# Shaping a nanobody against filamentous hemagglutinin

The target is filamentous hemagglutinin from Gammaproteobacteria, possibly a single domain of it.

Target sequence: MINKVSGEISAYNSATYPKLKHDLAKQNLHNIASQDSRLAAAIKGDNGKVNFGIGNGSREEADRLGKIWVGDGARPISDGTGLVSADGTRVYRFPKEKPNTPAEFTNTGVQANFEILKDGKRVSNGHMDVTK

The binder is a 119-residue nanobody, which starts as: DVQLVESGGGLVQAGGSLRLSCAASGFTFSRYYMYWGRQAPGKGREWVSGIFAYSGFTAYAKSVKGRFTISRDNAKNTLYLQMNNLKPEDTALYYCARAGGDGSPGPYWGQGTQVTVSS

Predicted structure:
Amino acid sequence: MINKVSGEISAYNSATYPKLKHDLAKQNLHNIASQDSRLAAAIKGDNGKVNFGIGNGSREEADRLGKIWVGDGARPISDGTGLVSADGTRVYRFPKEKPNTPAEFTNTGVQANFEILKDGKRVSNGHMDVTK
Amino acid sequence: DVQLVESGGGLVQAGGSLRLSCAASGFTFSRYYMYWGRQAPGKGREWVSGIFAYSGFTAYAKSVKGRFTISRDNAKNTLYLQMNNLKPEDTALYYCARAGGDGSPGPYWGQGTQVTVSS
């Protein structure tokens, strides 16, 4: 089926661009989730809680997962604490001591974070316990 | 005190190469994501390339990918940027930066080293 009428093509492009962008973003998250169970946990979340645990690992594993999380084109956050994905929706926070993090979210006191932003606001924050 | 001291800049003709160095002191170099940024006259700061602390993975801005190579030598506390096939649009003050993390605030950056690419 070919939509060749100029107005239909224009309306089609106007109506389909947000859906295509959404579908590509969803596929990208699926690809990220398929690479490691801790990244899958970060995407799945925990019953709508903003802060939740996603597992543990070494500092090297955190950086490896962090690179996957933010993908190509990521750049440093202005406060220097992490990297943000090219589209602004995912943030990896470098391993950091968390003395004020409640004990139920950390076993080591050192964590890296895997965050999802919507409209610039953090809506999900997966905490990975990191070996010292 | 955190110090980042860049060197290796200069004047070079288009198509040429330069290698920048950044000597780091005052912190445990191996624990930090390190990166290069640049600022052309009259423009904002632009991230160029970064290298992860623990994995050693690298990342590049689209404008320099394939031409620039970031590396680090943790034994020498030194960050490098090998710049090949330089173009006039690469003309900028290049600065080394340390990200925050592991209980230390950031970012910190050095004074920079000037790279000027003539046509």

The site on the target combines a charged helical face (Arg59, Glu60, Asp63, Arg64, Lys67), a largely hydrophobic patch (Pro76, Leu83, Tyr92, Phe94) and loops around Gly80 and Pro95. Numbering is sequential along each chain and follows no antibody scheme. Every structure and binding effect described here is computed, not measured.

## Round 1

Q: In the binder's CDR3, Ala99 rests on target Phe94 and Gly101 grazes target Pro95. Is Ala99Met/Gly101Ser predicted to harm or help the complex?

A: Neither; it is roughly neutral, so the starting design remains the running best. Met99 additionally reaches target Pro76, Gly80 and Gly82, but binder Trp47 and Pro107 lose packing, which may cancel the gain.

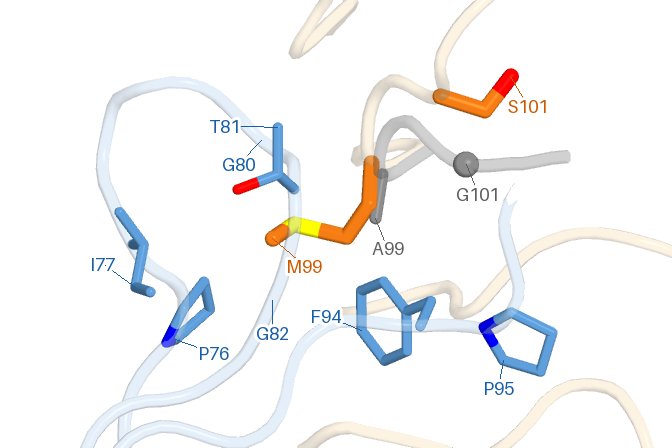
Ala99Met/Gly101Ser near target Pro76, Gly80 and Phe94, with old side chains gray, new ones orange and target residues blue. The close-ups each come from a single predicted structure, whose polar contacts are dashed; the text follows the consensus of the predictions, so the two can differ.

## Round 2

Q: Binder Tyr54, in CDR2, lies against target Arg59, Glu60 and Asp63, hydrogen-bonding to Arg59 and, through its backbone, to Asp63. If only improved predicted binding counts, does Tyr54Ile qualify?

A: It doesn't; predicted binding goes down. Isoleucine keeps the backbone bond but packs only against target Glu60, probably covering less of the helix than a ring does.

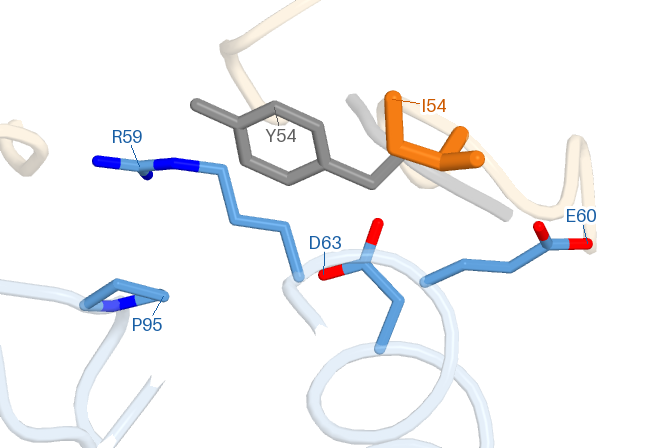
Tyr54Ile beside target Arg59, Glu60 and Asp63.

## Round 3

Q: Tyr54Trp replaces the same helix-facing ring with a larger one. Is its predicted binding better, worse or a tie?

A: A tie, and tyrosine stays. Tryptophan preserves the packing and backbone bond without hydrogen-bonding to target Arg59, suggesting that aromatic surface matters more than the hydroxyl.

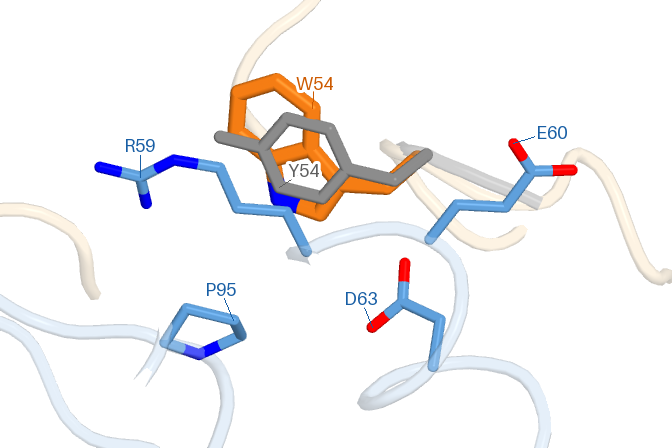
Tyr54Trp beside target Arg59, Glu60 and Asp63.

## Round 4

Q: Binder Tyr54 covers the helix, while the backbone of Thr58, also in CDR2, bonds to target Lys67. Is Tyr54Arg/Thr58Val bad news for predicted binding?

A: Yes, very bad news. No reliable binding arrangement emerges. Arginine might repel target Arg59, but the valine's share is unknown.

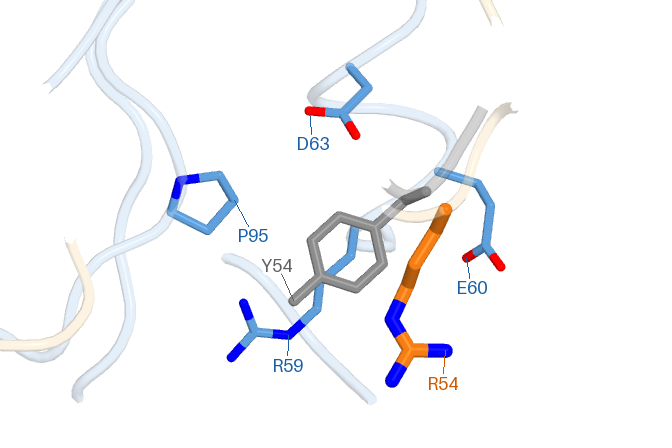
The Tyr54Arg change with target Arg59, Glu60 and Asp63.

## Round 5

Q: Binder Tyr33, in CDR1, sits on target Leu83 and Phe94, and binder Gly101 skims target Pro95. What is predicted for complex formation with Tyr33Asn/Gly101Ala?

A: It is predicted to be strongly disfavored. The binder cannot be placed with confidence. Small, polar asparagine plausibly leaves the hydrophobic patch uncovered, though the alanine may contribute.

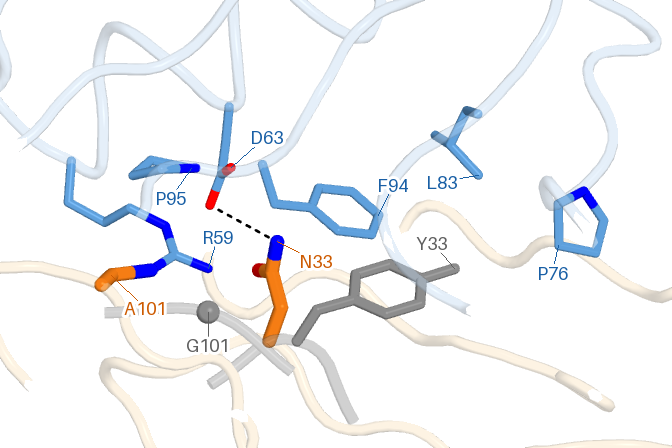
Tyr33Asn/Gly101Ala with target Leu83, Phe94 and Pro95.

## Round 6

Q: Binder Tyr54 meets target Asp63 with both ring and backbone. Is Tyr54Pro harmful or helpful to the modelled complex?

A: Harmful. Proline touches target Arg59 and Glu60, but has neither an aromatic face nor a backbone NH to offer Asp63. New contacts to that aspartate from binder Ser55 and Phe57 apparently cannot compensate.

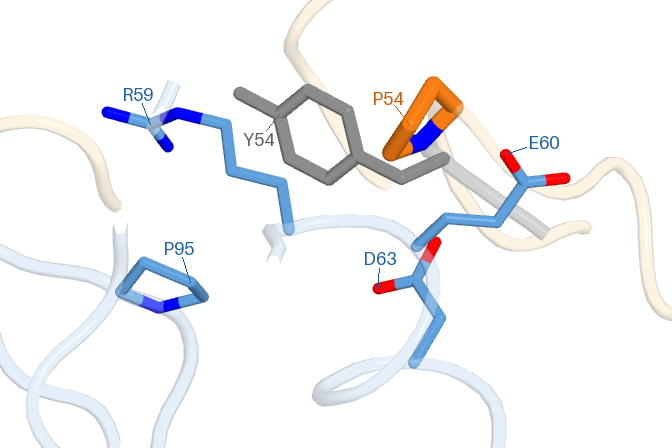
Tyr54Pro beside target Arg59, Glu60 and Asp63.

## Round 7

Q: The backbone of binder Ala53 (CDR2) bonds to target Asp63. Binder Asp102 (CDR3) forms a salt bridge with target Arg59 and a backbone bond with Pro95, close to like-charged Glu97. Does Ala53Gly/Asp102Leu qualify as an improvement?

A: It doesn't; predicted binding falls. Leu102 keeps the backbone bond and packs against target Pro95, but the salt bridge and position 53's bond disappear, and binder Tyr54 loses contacts. Any of these losses could be responsible.

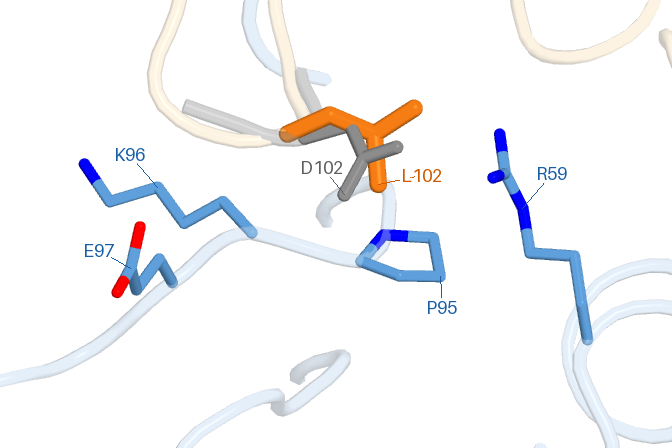
The Asp102Leu change with target Arg59, Pro95 and Glu97.

## Round 8

Q: Binder Phe52, in CDR2, nestles among target Asp63, Lys67, Leu83 and Tyr92. Is Phe52Arg predicted to be better, worse or a tie?

A: Far worse. The complex has no trustworthy structure. This partly hydrophobic pocket probably suits a ring much better than a positive charge beside target Lys67.

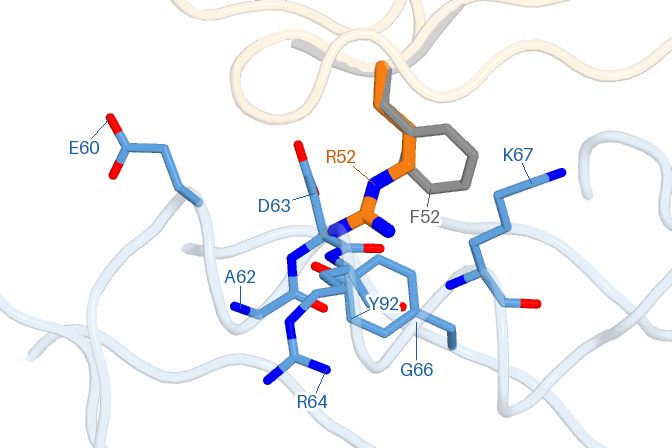
Phe52Arg laid onto the earlier design's pose, among target Asp63, Lys67 and Tyr92.

## Round 9

Q: In CDR3, binder Gly101 brushes target Pro95, and binder Gly103 brushes target Lys96 and Glu97. Is Gly101Ile/Gly103Ile bad news for predicted binding?

A: Yes, it is. Neither isoleucine finds a lasting contact. Binder Gly106 gains a backbone bond to target Asp79 while binder Pro107 loses its packing, suggesting that the bulk reshapes the loop.

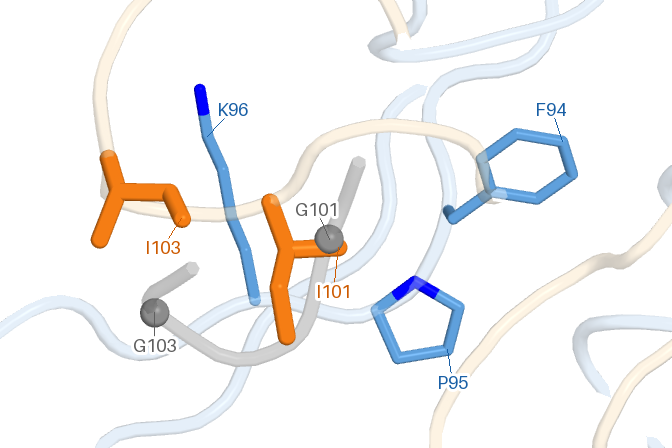
Gly101Ile/Gly103Ile near target Phe94, Pro95 and Lys96.

## Round 10

Q: Binder Phe57, in CDR2, leans on target Arg64 and Lys67. How is Phe57Ser expected to affect complex formation?

A: Complex formation is predicted to be favored, and this becomes the running best. Serine only grazes target Lys67, and binder Tyr54 loses its bond to target Arg59, so the contacts don't explain the gain. A small polar residue may simply suit this charged surface.

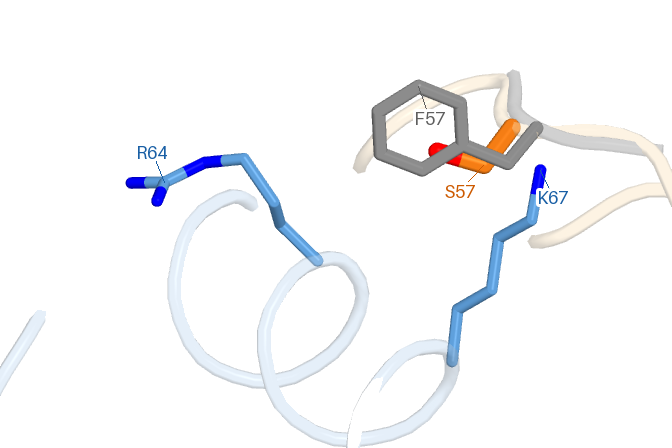
Phe57Ser beside target Arg64 and Lys67.

## Round 11

Q: With Phe57Ser carried forward, binder Gly101 lightly touches target Gly80. Is Gly101Ser predicted to harm or help?

A: Neither; it is roughly neutral and is not kept. Binder Tyr54 regains its bond to target Arg59, while Ser101 makes no persistent contact, which may be why it is tolerated.

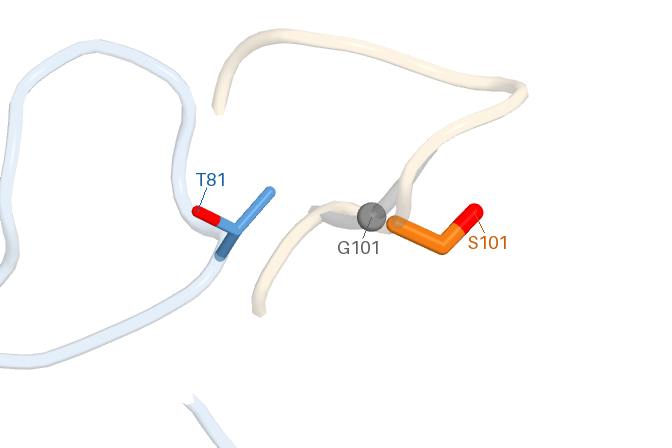
Gly101Ser near target Thr81.

## Round 12

Q: Binder Ser55 (CDR2) packs against target Asp63 and bonds to it through the backbone; binder Gly106 (CDR3) skims target Asp79. Does Ser55Asn/Gly106Ser qualify as an improvement?

A: It doesn't; predicted binding drops sharply. The binder sits differently, with Asn55 disengaged and Ser106 just reaching target Ile9. Disturbing the hold on target Asp63 is a possible cause, though neither change is tested alone.

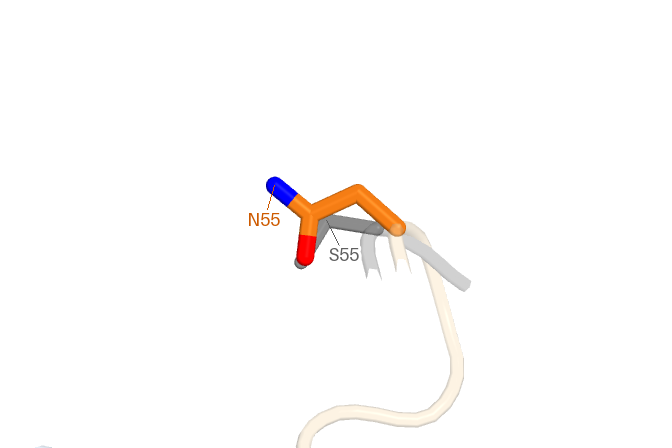
The Ser55Asn change, with the old binder laid onto the new pose.

## Round 13

Q: Binder Ala53 still bonds to target Asp63, while binder Asp102 now only brushes target Lys96. Is Ala53Lys/Asp102Glu predicted to be better, worse or a tie?

A: Far worse. Both new residues make only glancing contact, and position 53's backbone bond is gone. That loss may outweigh gains elsewhere, including a salt bridge from binder Lys65 to target Asp72.

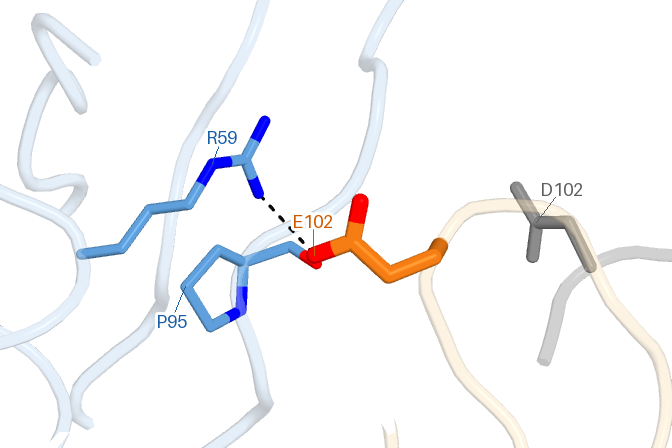
The Asp102Glu change near target Arg59 and Pro95, with the old binder laid onto the new pose.

## Round 14

Q: Binder Gly100, in CDR3, bonds backbone to backbone with target Gly80. Is Gly100Lys bad news for predicted binding?

A: Yes, it's bad news. Lysine keeps the bond and adds packing on target Asp79, Gly80 and Thr81, while binder Asp102 engages target Glu97. These contacts don't account for the decline; perhaps the loop needs glycine's flexibility.

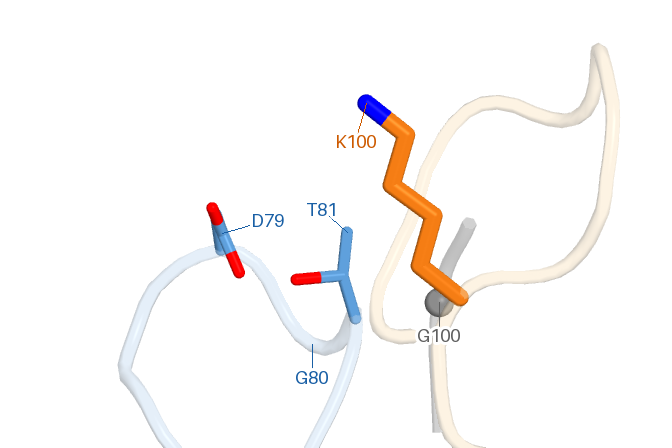
Gly100Lys beside target Asp79, Gly80 and Thr81.

## Round 15

Q: Binder Ser57 grazes target Lys67, and binder Gly100 bonds to target Gly80. What is predicted for complex formation with Ser57Thr/Gly100Lys?

A: It is predicted to be strongly disfavored. No dependable placement is found. Since Gly100Lys alone costs less, branched threonine seems to add harm, at least in this pairing.

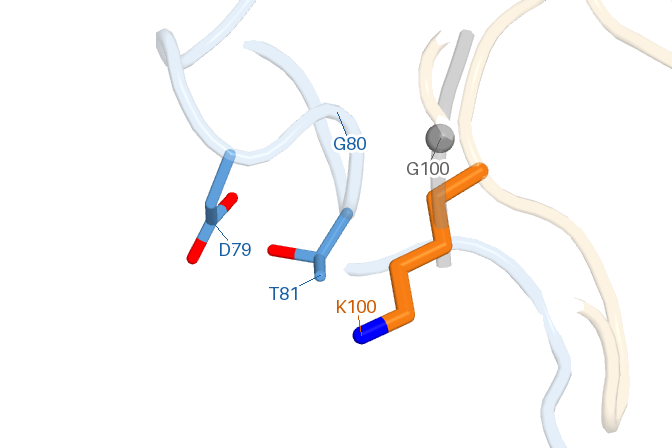
The Gly100Lys change with target Asp79, Gly80 and Thr81.

## Round 16

Q: Binder Tyr33 covers target Leu83 and Phe94, and binder Gly100 pairs with target Gly80. Is Tyr33Pro/Gly100Arg harmful or helpful to the modelled complex?

A: Very harmful. The binder's position becomes uncertain. Losing either the ring or the glycine could contribute, in line with rounds 5 and 14.

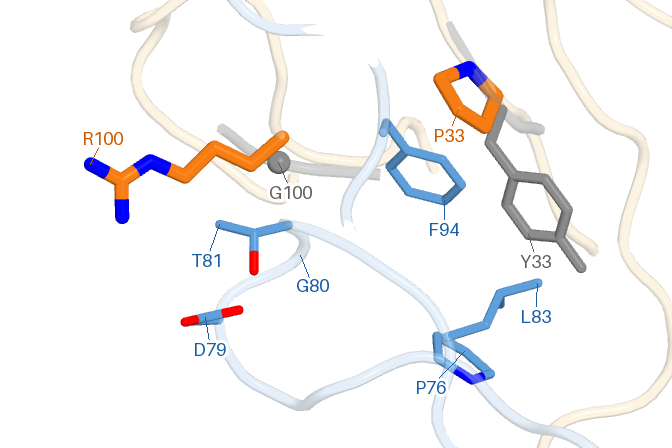
Tyr33Pro/Gly100Arg with target Gly80, Leu83 and Phe94.

## Round 17

Q: Binder Gly100 holds target Gly80, whereas binder Ser104, also in CDR3, has no regular partner. Does Gly100Tyr/Ser104His qualify as an improvement?

A: It doesn't; predicted binding goes down. Tyr100 keeps the backbone bond and lies against target Gly80, Thr81 and Lys96, while binder His104 stays free. Extra packing again seems a poor trade for glycine.

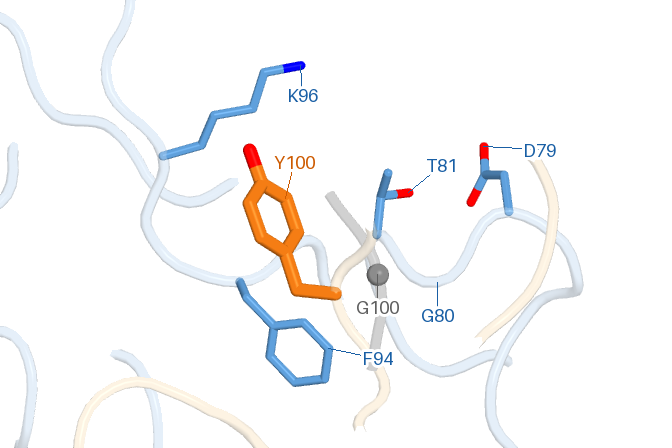
The Gly100Tyr change with target Gly80, Thr81 and Lys96.

## Round 18

Q: Binder Tyr32 (CDR1) makes no lasting target contact, and binder Pro107 (CDR3) skims target Ser78 and Gly80. Is Tyr32His/Pro107Leu predicted to be better, worse or a tie?

A: Better, and both changes join the running best. Leu107 settles against target Ser78, while binder His32 remains unengaged. Leucine's longer reach may help, but an indirect effect of histidine cannot be excluded.

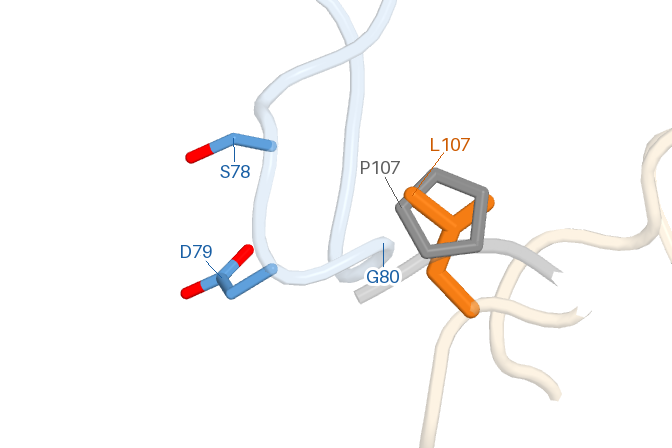
The Pro107Leu change with target Ser78, Asp79 and Gly80.

## What this target wants

The best design overall carries Tyr32His/Phe57Ser/Pro107Leu and is predicted to bind far better than the start, with a confidently modelled interface.

Final sequence: DVQLVESGGGLVQAGGSLRLSCAASGFTFSRHYMYWGRQAPGKGREWVSGIFAYSGSTAYAKSVKGRFTISRDNAKNTLYLQMNNLKPEDTALYYCARAGGDGSPGLYWGQGTQVTVSS

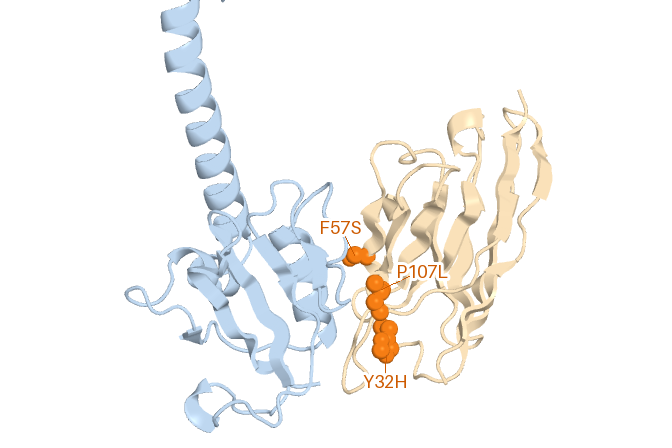
The final complex, target pale blue and binder pale orange, with the Tyr32His/Phe57Ser/Pro107Leu side chains as orange spheres.

The predictions favor aromatic binder residues over the target's hydrophobic patch: Phe52 against Leu83 and Tyr92, and probably Tyr33 against Leu83 and Phe94. Binder Tyr35 and Trp47 cover target Pro76, though neither is varied.

Along the helix, they favor tyrosine or tryptophan at binder position 54, with the backbone of positions 53 to 55 bonded to target Asp63. Small, polar Ser57 and the backbone of Thr58 on the binder meet target Lys67.

In CDR3, they favor glycine at 100 and glycine or serine at 101. The final design also pairs binder Asp102 with target Arg59 and places binder Leu107, favored together with His32, on target Ser78.

The changes to avoid, by these predictions, are arginine at 52, loss of the ring at 33 or 54, disruption of the CDR2 backbone bonds, and bulky replacements for the glycines at 100, 101 and 103, even when they add contacts.